Designing a nanobody against a DUF4911 domain-containing protein

The target is a DUF4911 domain-containing protein from Desulfobacterales, with this sequence: MNTVRQYYRVDRHRINMVRFIFEAYEGVAVVTTLDAARGSIVLAVAPGCTETARMVMNDLGRHFLIEPCSAPVKVESNSNEADND

The starting nanobody, numbered sequentially along its chain, is: QVQLVESGGALVQPGGSLRLSCAASGFTFHVLIERWYRQAPGKEREWVAGILVAVNLIKYEDSVKGRFTISRDDARNTVYLQMNSLKPEDTAVYYCAKAAIDGSGRGYDYWGQGTQVTVSS

Predicted starting complex, target first:
């Protein structure tokens, strides 16, 4: 049994809001920050919760920048390239 | 200024029912999560029930499943907790909380002052 990973780029000032949502409502996803400066995060989505997680992120995206993205290209840690529009 | 006001707390006998209400007394931003918590004397505050509004996903703490029902009335900006088959263990101050977001993406966490529920003979 494997979690499904969903990658996003979000407004870097709102990462804590995304984490709060999934921490306050356990059992859907665990949020990991990949690059705080760029707003890169990944959701480790529980089995059966893929659509729930997507709908939550779509709802949040009405209020601040959220872009679904592909898994990051493998790079050394601490990538500092700005990618926020 | 947003104020959350809980109401409906009372003294009831075991097996009884109560309906708690949580009303906002002002403008609230877009609500993301509706929650109820409770705190018994000498214990930590514990999560009781919640609604993840975007997908209307409802969860309950295990000890209240099948007895409590959380719901919301969007038109009245009110959240309810219907409590059936009450037990002495349910005695606590019950708090509602709302996580909300404004048009710029800033988050807010609103809390009420609580309403006392006492279950005893």
């Amino acid at each position: 049994m494997n979690t499904v990973r969903q990658y996003y780029r979000v407004d870097r000032h709102r990462i804590n809001m995304v984490r709060f949502i999934f921490e306050a409502y356990e059992g859907v996803a665990v949020v990991t920050t990949l690059d705080a400066a760029r707003g890169s995060i990944v959701l480790a989505v529980a089995p059966g919760c893929t659509e729930t997680a997507r709908m939550v992120m779509n709802d949040l995206g009405r209020h601040f920048l959220i872009e679904p993205c592909s898994a990051p290209v493998k790079v050394e840690s601490n990538s500092n390239e700005a990618d926020n529009d | 200024q947003v104020q959350l006001v809980e109401s409906g707390g009372a003294l009831v006998q075991p097996g009884g029912s109560l309906r708690l209400s949580c009303a906002a007394s002002g403008f609230t931003f877009h609500v993301l999560i509706e929650r109820w918590y409770r705190q018994a004397p000498g214990k930590e505050r514990e999560w009781v029930a919640g609604i993840l509004v975007a997908v209307n996903l409802i969860k309950y703490e295990d000890s209240v499943k099948g007895r409590f029902t959380i719901s919301r009335d969007d038109a009245r900006n009110t959240v309810y907790l219907q409590m059936n088959s009450l037990k002495p263990e349910d005695t606590a101050v019950y708090y509602c909380a709302k996580a909300a977001i404004d048009g710029s993406g800033r988050g807010y966490d609103y809390w009420g002052q609580g309403t006392q529920v006492t279950v005893s003979s």

All structures here are predicted, and every effect on binding is computed from them rather than measured.

1. Problem: Leu32, in the binder's CDR1 loop, rests against the target's helical residues Ile21 and Leu60. What does L32I do? Solution: The mutation is predicted to improve binding, and this mutant becomes the parent sequence. Ile32 touches the same two residues. Isoleucine is the same size as leucine but branches closer to the backbone, so it may simply fit this hydrophobic patch more neatly.

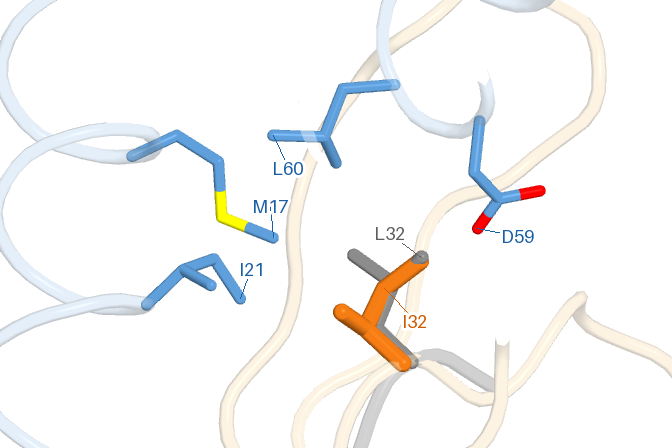
L32I is shown near target Met17, Ile21, Asp59 and Leu60, with the old side chain gray, the new one orange and the target's residues blue. Each close-up shows one of several predicted models, with close polar atoms joined by dashes; the text follows the consensus of the predictions, so the two can differ.

2. Problem: Binder Ile32 now lies against target Ile21 and Leu60. What happens when I32W puts a large aromatic ring there? Solution: Predicted affinity is far lower, so Ile32 stays. The mutant cannot be placed reliably on the target, which leaves no contacts to interpret. Tryptophan is probably too bulky for the space beside these two helices.

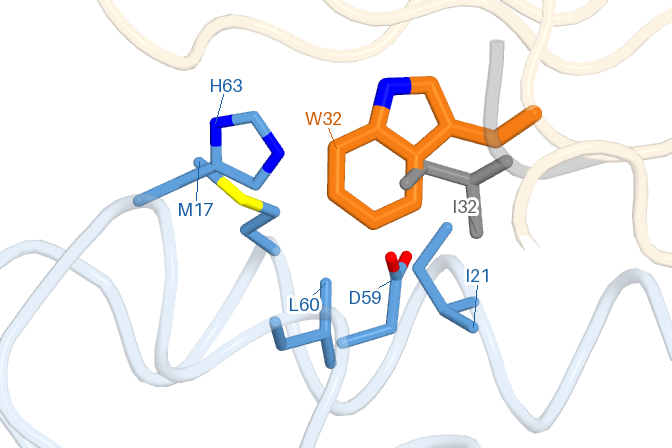
I32W is shown with target Met17, Ile21, Asp59, Leu60 and His63.

3. Problem: Binder Ile33 contacts target Ile21, Ala24 and Tyr25, while Leu52 in CDR2 meets target Tyr25 and Val56. How do I33F and L52G fare together? Solution: The pair is strongly disfavored by the calculation and is dropped. No trustworthy bound arrangement emerges. Phenylalanine may crowd one side of target Tyr25 while glycine leaves a hole on another, but the two effects cannot be separated.

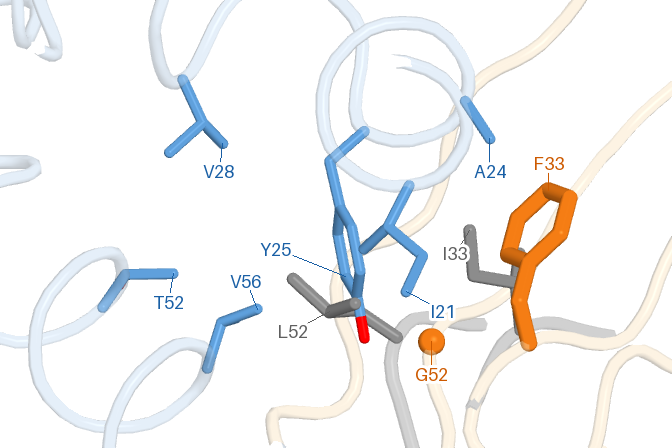
I33F and L52G appear with target residues including Ile21, Ala24, Tyr25 and Val56.

4. Problem: Binder Arg35 only grazes target Phe20 and Ala24. What comes of R35F, which offers these nonpolar residues an aromatic neighbor? Solution: It is predicted to impair binding severely, and the parent sequence stands. The modelled complex becomes uncertain. Such light contacts do not explain so large a loss, though arginine's reach or charge may help organize the binder's own surface.

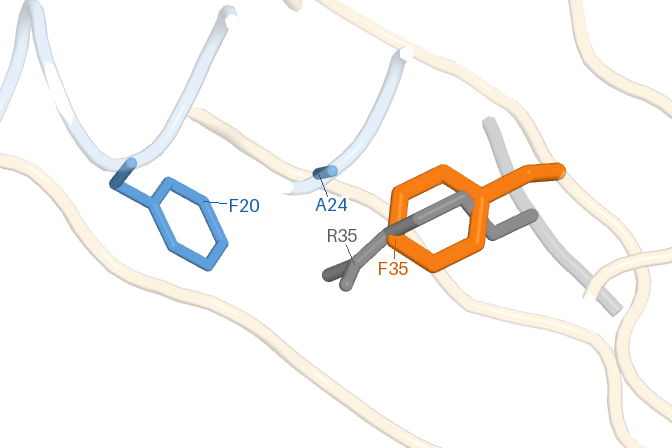
R35F is shown beside target Phe20 and Ala24.

5. Problem: Binder Ile33 sits against target Ile21, Ala24 and Tyr25, and Asp102 in CDR3 just brushes target His63. What is the effect of I33L with D102L? Solution: Predicted affinity is higher, and both mutations enter the parent sequence. Leu33 contacts target Ile21 and Tyr25, while Leu102 has no consistent partner on the target. The gain could reflect a better hydrophobic fit at position 33 or an indirect effect of removing a charge from CDR3, and neither mutation can be credited alone.

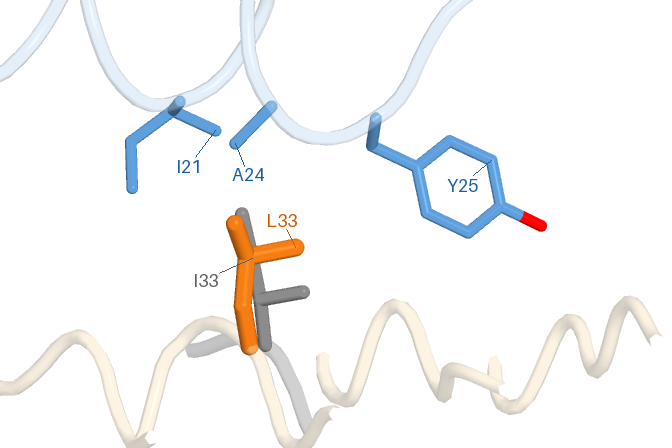
I33L is shown with target Ile21, Ala24 and Tyr25.

6. Problem: Binder Gly50 is in faint contact with target Tyr25, and binder Gly105 makes a backbone hydrogen bond to target Arg14. What if G50W and G105Q give both a side chain? Solution: The combination is predicted to be highly deleterious and is not kept. Its position on the target is unresolved. There may be no room for tryptophan near target Tyr25, or glutamine may shift the CDR3 loop unfavorably.

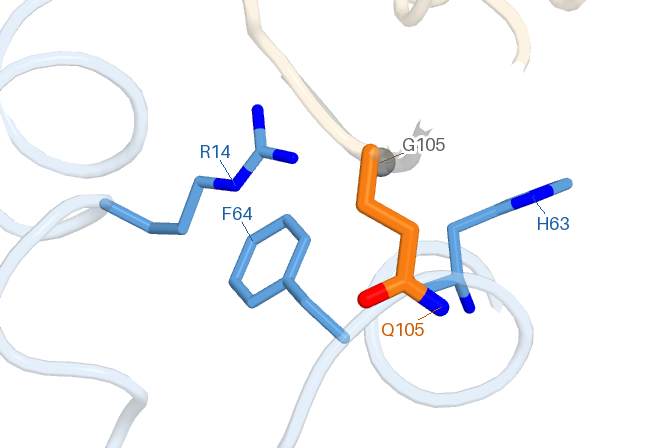
G105Q appears with target Arg14, His63 and Phe64.

7. Problem: Binder Ile32 presents a branched side chain to target Ile21 and Leu60. How does the unbranched one introduced by I32M compare? Solution: The mutation is predicted to diminish binding sharply, so isoleucine remains. Met32 reaches the same two residues, so the contacts alone do not account for the drop. Plausibly the site prefers a compact, conformationally restricted shape, and flexible methionine costs more to hold still.

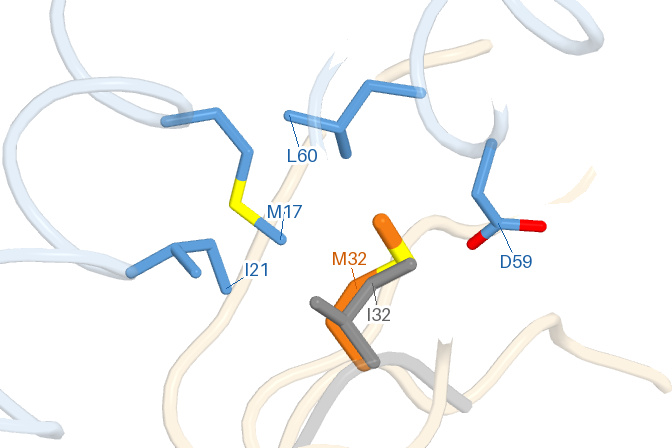
I32M is shown among target Met17, Ile21, Asp59 and Leu60.

8. Problem: Binder Ile32 touches target Ile21 and Leu60, and binder Ala100 lies just within reach of target Met17. What do I32L and A100V do together? Solution: This mutant is disfavored by the calculation and is set aside. Leu32 keeps both partners and adds target Met17, which Val100 still only skims. The loss agrees with the earlier preference for isoleucine over leucine, although valine may contribute. An extra contact need not mean a better fit.

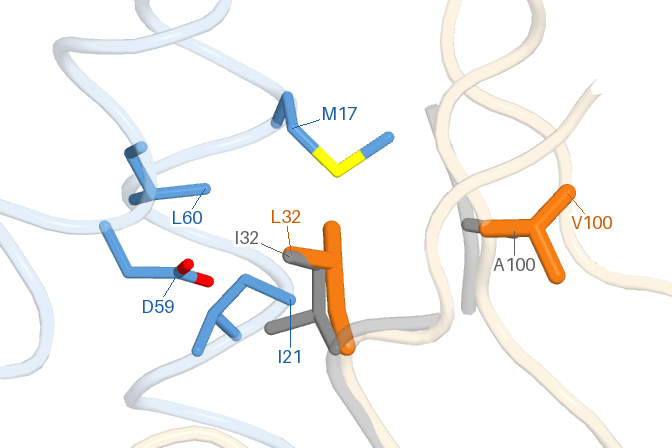
I32L and A100V are shown with target Met17, Ile21, Asp59 and Leu60.

9. Problem: The backbone of binder Gly105 hydrogen-bonds to target Arg14. What follows from G105P, which swaps the most flexible residue for the most constrained? Solution: It is predicted to boost binding greatly and joins the parent sequence. Pro105 nestles against target His13 and Arg14, and binder Tyr108 gains contacts with target Asn16, Met17 and Phe20. Proline probably steers CDR3 into a shape that lays this tyrosine on the target helix, so its influence extends beyond its own contacts.

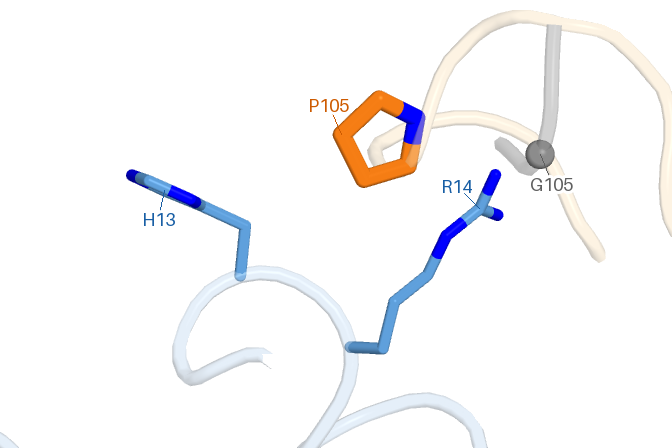
G105P is shown near target His13 and Arg14, with the old binder laid onto the new pose.

10. Problem: Binder His30 hydrogen-bonds to target Asp59 and leans on both that residue and target His63. How does H30R fare next to the acidic side chain? Solution: Predicted affinity is much lower, and His30 is retained. Arg30 keeps the contact with target His63 but loses both interactions with Asp59. Arginine can pair with aspartate in principle, but the shorter histidine ring seems to have the geometry this spot needs.

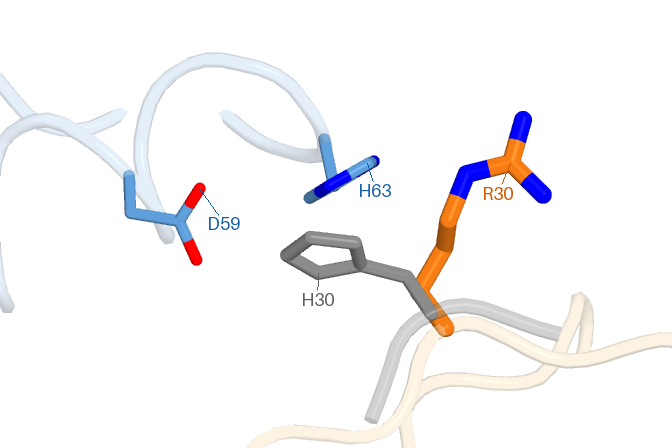
H30R appears beside target Asp59 and His63.

11. Problem: Binder Leu57 in CDR2 uses its backbone to hydrogen-bond to target Tyr25. What does L57F change? Solution: The calculation strongly disfavors it, leaving the parent sequence as it is. Phe57 keeps the bond and presses against target Tyr25 and Val28, and binder Gly50 gains a backbone hydrogen bond to that tyrosine. However, binder Leu33 loses target Ile21. The larger ring may nudge the binder toward the target's loop at the expense of central hydrophobic packing.

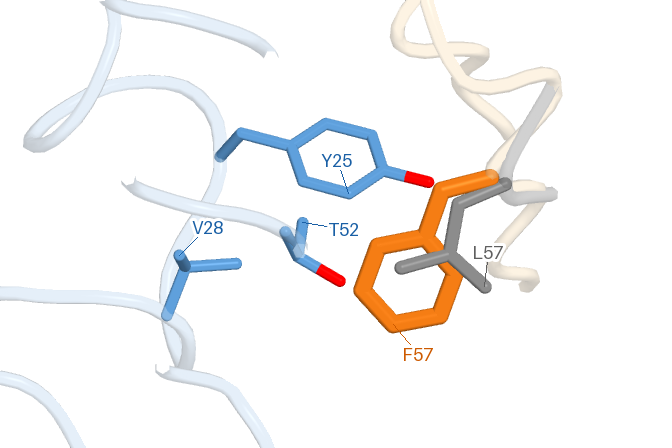
L57F is shown with target Tyr25, Val28 and Thr52.

12. Problem: Binder Gly103 forms a backbone hydrogen bond with target Arg14. What happens when G103P adds another proline to CDR3? Solution: The mutation is predicted to be roughly neutral and is not adopted. Pro103 preserves the bond, and binder Ile101 picks up a contact with target Leu60. The loop apparently accommodates proline here, but may have little to gain from further stiffening.

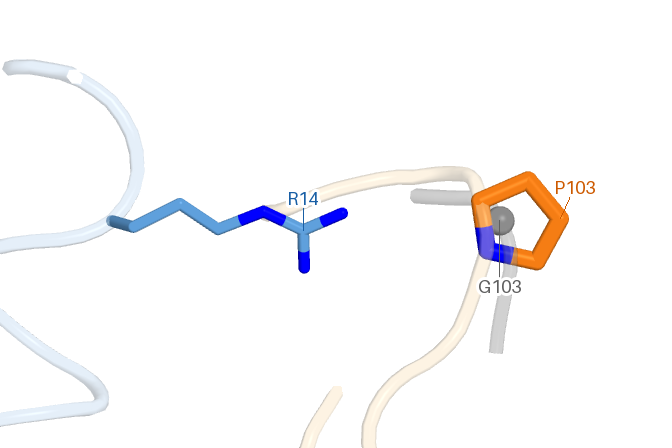
G103P is shown next to target Arg14.

13. Problem: In the current parent sequence, binder Arg35 lies against target Phe20, while binder Ile58 hardly reaches target Tyr25. What is the result of R35S plus I58V? Solution: Together they are predicted to impair binding heavily, and neither is kept. The prediction yields no dependable complex. Serine is probably too short to cover target Phe20 as arginine does, though a cost from the valine cannot be excluded.

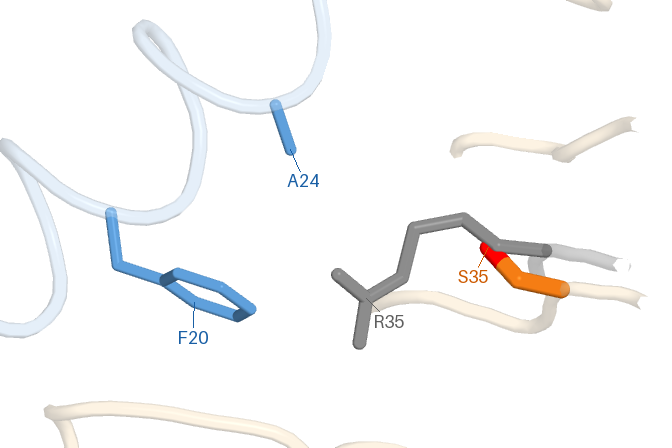
R35S appears with target Phe20 and Ala24.

14. Problem: Binder Arg35 contacts target Phe20, and binder Val55 tucks against target Thr52 and Met55. How does a mutant with R35N and V55Y behave? Solution: Its predicted affinity is far lower, so it is discarded. The binding arrangement is again uncertain. Tyrosine may be too large for valine's place on the helix. Every mutant so far that lacks Arg35 has also fared badly, which suggests the arginine matters, although only R35F tests it alone.

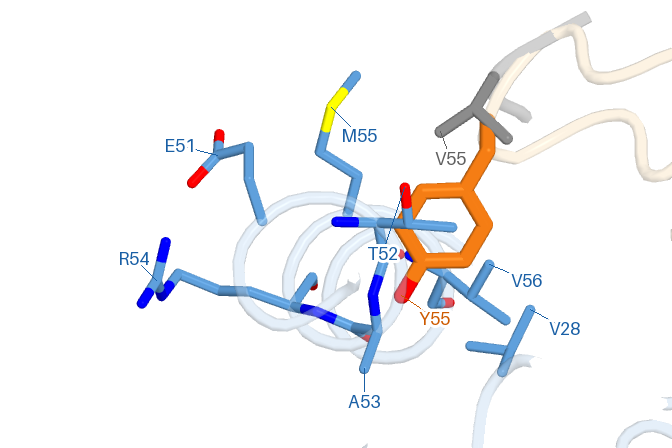
V55Y is shown near target residues including Thr52, Met55 and Val56, with the mutant laid onto the earlier design's pose.

15. Problem: Binder Tyr108 spans target Asn16, Met17 and Phe20. What does Y108K do? Solution: The mutation is predicted to be severely deleterious, and tyrosine stays. The mutant has no well-defined placement on the target. A thin, charged lysine is likely a poor substitute for a broad ring lying against methionine and phenylalanine.

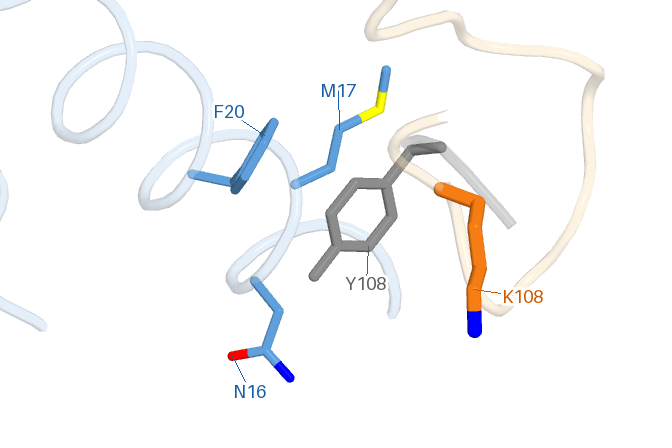
Y108K is shown with target Asn16, Met17 and Phe20, with the mutant laid onto the earlier design's pose.

16. Problem: Binder Leu102 makes only glancing contact with target Arg14. How does L102I compare? Solution: Predicted affinity is essentially unchanged, and the parent sequence keeps leucine. Ile102 is just as loosely associated with that arginine. The same swap matters at binder position 32, presumably because branching counts for more where a side chain is closely packed against the target.

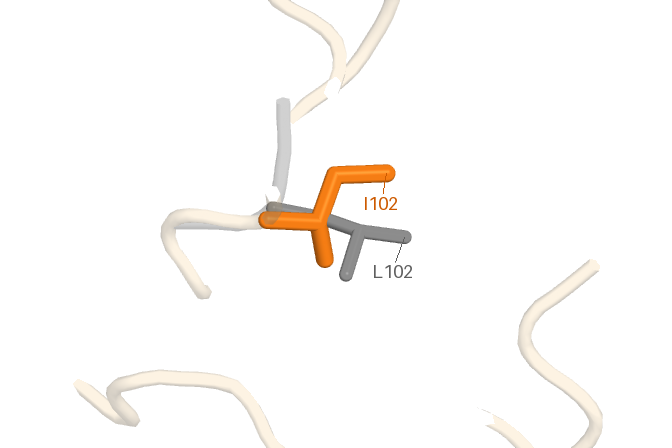
L102I is shown with no target residue close enough to be drawn.

17. Problem: The ring of binder Tyr108 covers target Asn16, Met17 and Phe20. What happens with Y108S, which offers a hydroxyl on a much smaller side chain? Solution: It is predicted to diminish binding greatly and is not carried forward. Ser108 reaches only target Met17, and binder Pro105 loses its contact with target His13. Taken with the lysine mutant, this suggests that tyrosine's value lies in its wide aromatic surface, which may also steady the loop.

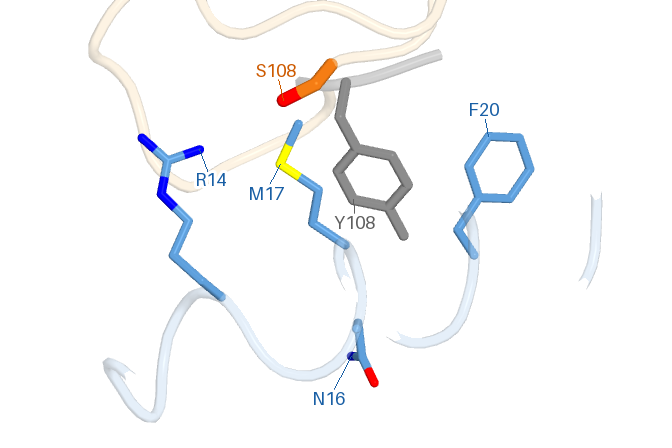
Y108S appears with target Arg14, Asn16, Met17 and Phe20.

18. Problem: Binder Pro105 rests on target His13 and Arg14, and binder Asp109 touches target Phe20. What do P105G and D109E do in combination? Solution: The calculation heavily disfavors the pair, and the parent sequence is unchanged. Gly105 only brushes target Arg14, Glu109 still meets target Phe20, and binder Leu33 loses target Ile21. Removing proline is the likelier cause, given the predicted gain from G105P alone, but the longer acidic side chain may share the blame.

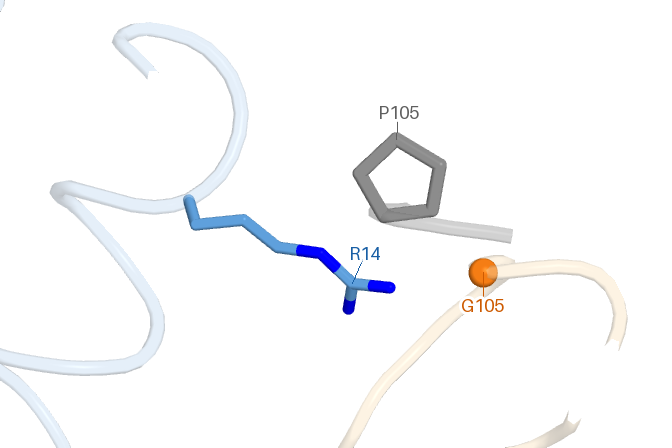
P105G is shown near target Arg14, with the old binder laid onto the new pose.

The best design overall carries L32I, I33L, D102L and G105P. Its interface is modelled with confidence, and its predicted affinity is far higher than that of the starting nanobody. Its sequence is: QVQLVESGGALVQPGGSLRLSCAASGFTFHVILERWYRQAPGKEREWVAGILVAVNLIKYEDSVKGRFTISRDDARNTVYLQMNSLKPEDTAVYYCAKAAILGSPRGYDYWGQGTQVTVSS

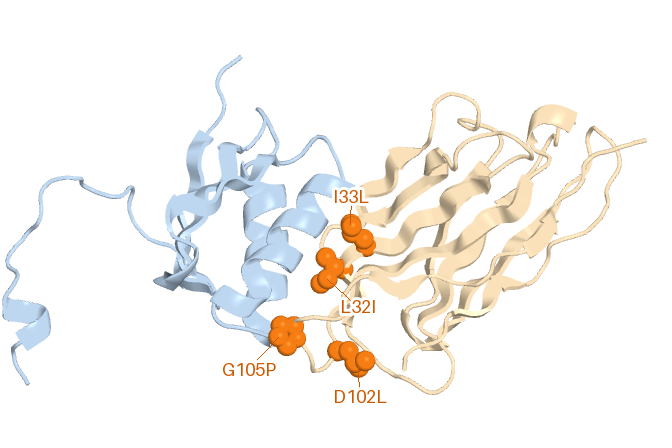
The whole final complex is shown with the target pale blue, the binder pale orange and the side chains that differ from the start as orange spheres.

The predictions favor a binder that covers this target's hydrophobic helical face with closely fitted aliphatic side chains. Binder Ile32 against target Ile21 and Leu60 is the clearest case, since isoleucine is preferred to leucine, methionine and tryptophan. Binder Leu33, Leu52 and Val55 extend the patch across target Ala24, Tyr25, Thr52, Met55 and Val56. Around it lie hydrogen bonds from binder His30 to target Asp59, from the backbone of binder Leu57 to target Tyr25, and from binder Lys59 to the backbone of target Glu26.

In CDR3, the predictions favor proline at 105, against target His13 and Arg14, and a broad tyrosine ring at 108, over target Asn16, Met17 and Phe20. Binder Arg35, Ala99 and Asp109 also surround that phenylalanine, and the long arginine appears worth keeping. Binder Ile101 reaches target Met17, His63 and Phe64, while positions 102 and 103 tolerate isoleucine and proline, respectively.

The calculations argue against bulky aromatics at binder positions 32, 35 and 57, arginine at 30, and small or charged replacements for Tyr108. They also discourage changes that add contacts at the rim while pulling binder Leu33 away from target Ile21. On this target, predicted binding seems to depend more on side-chain fit and the shape of CDR3 than on added bulk.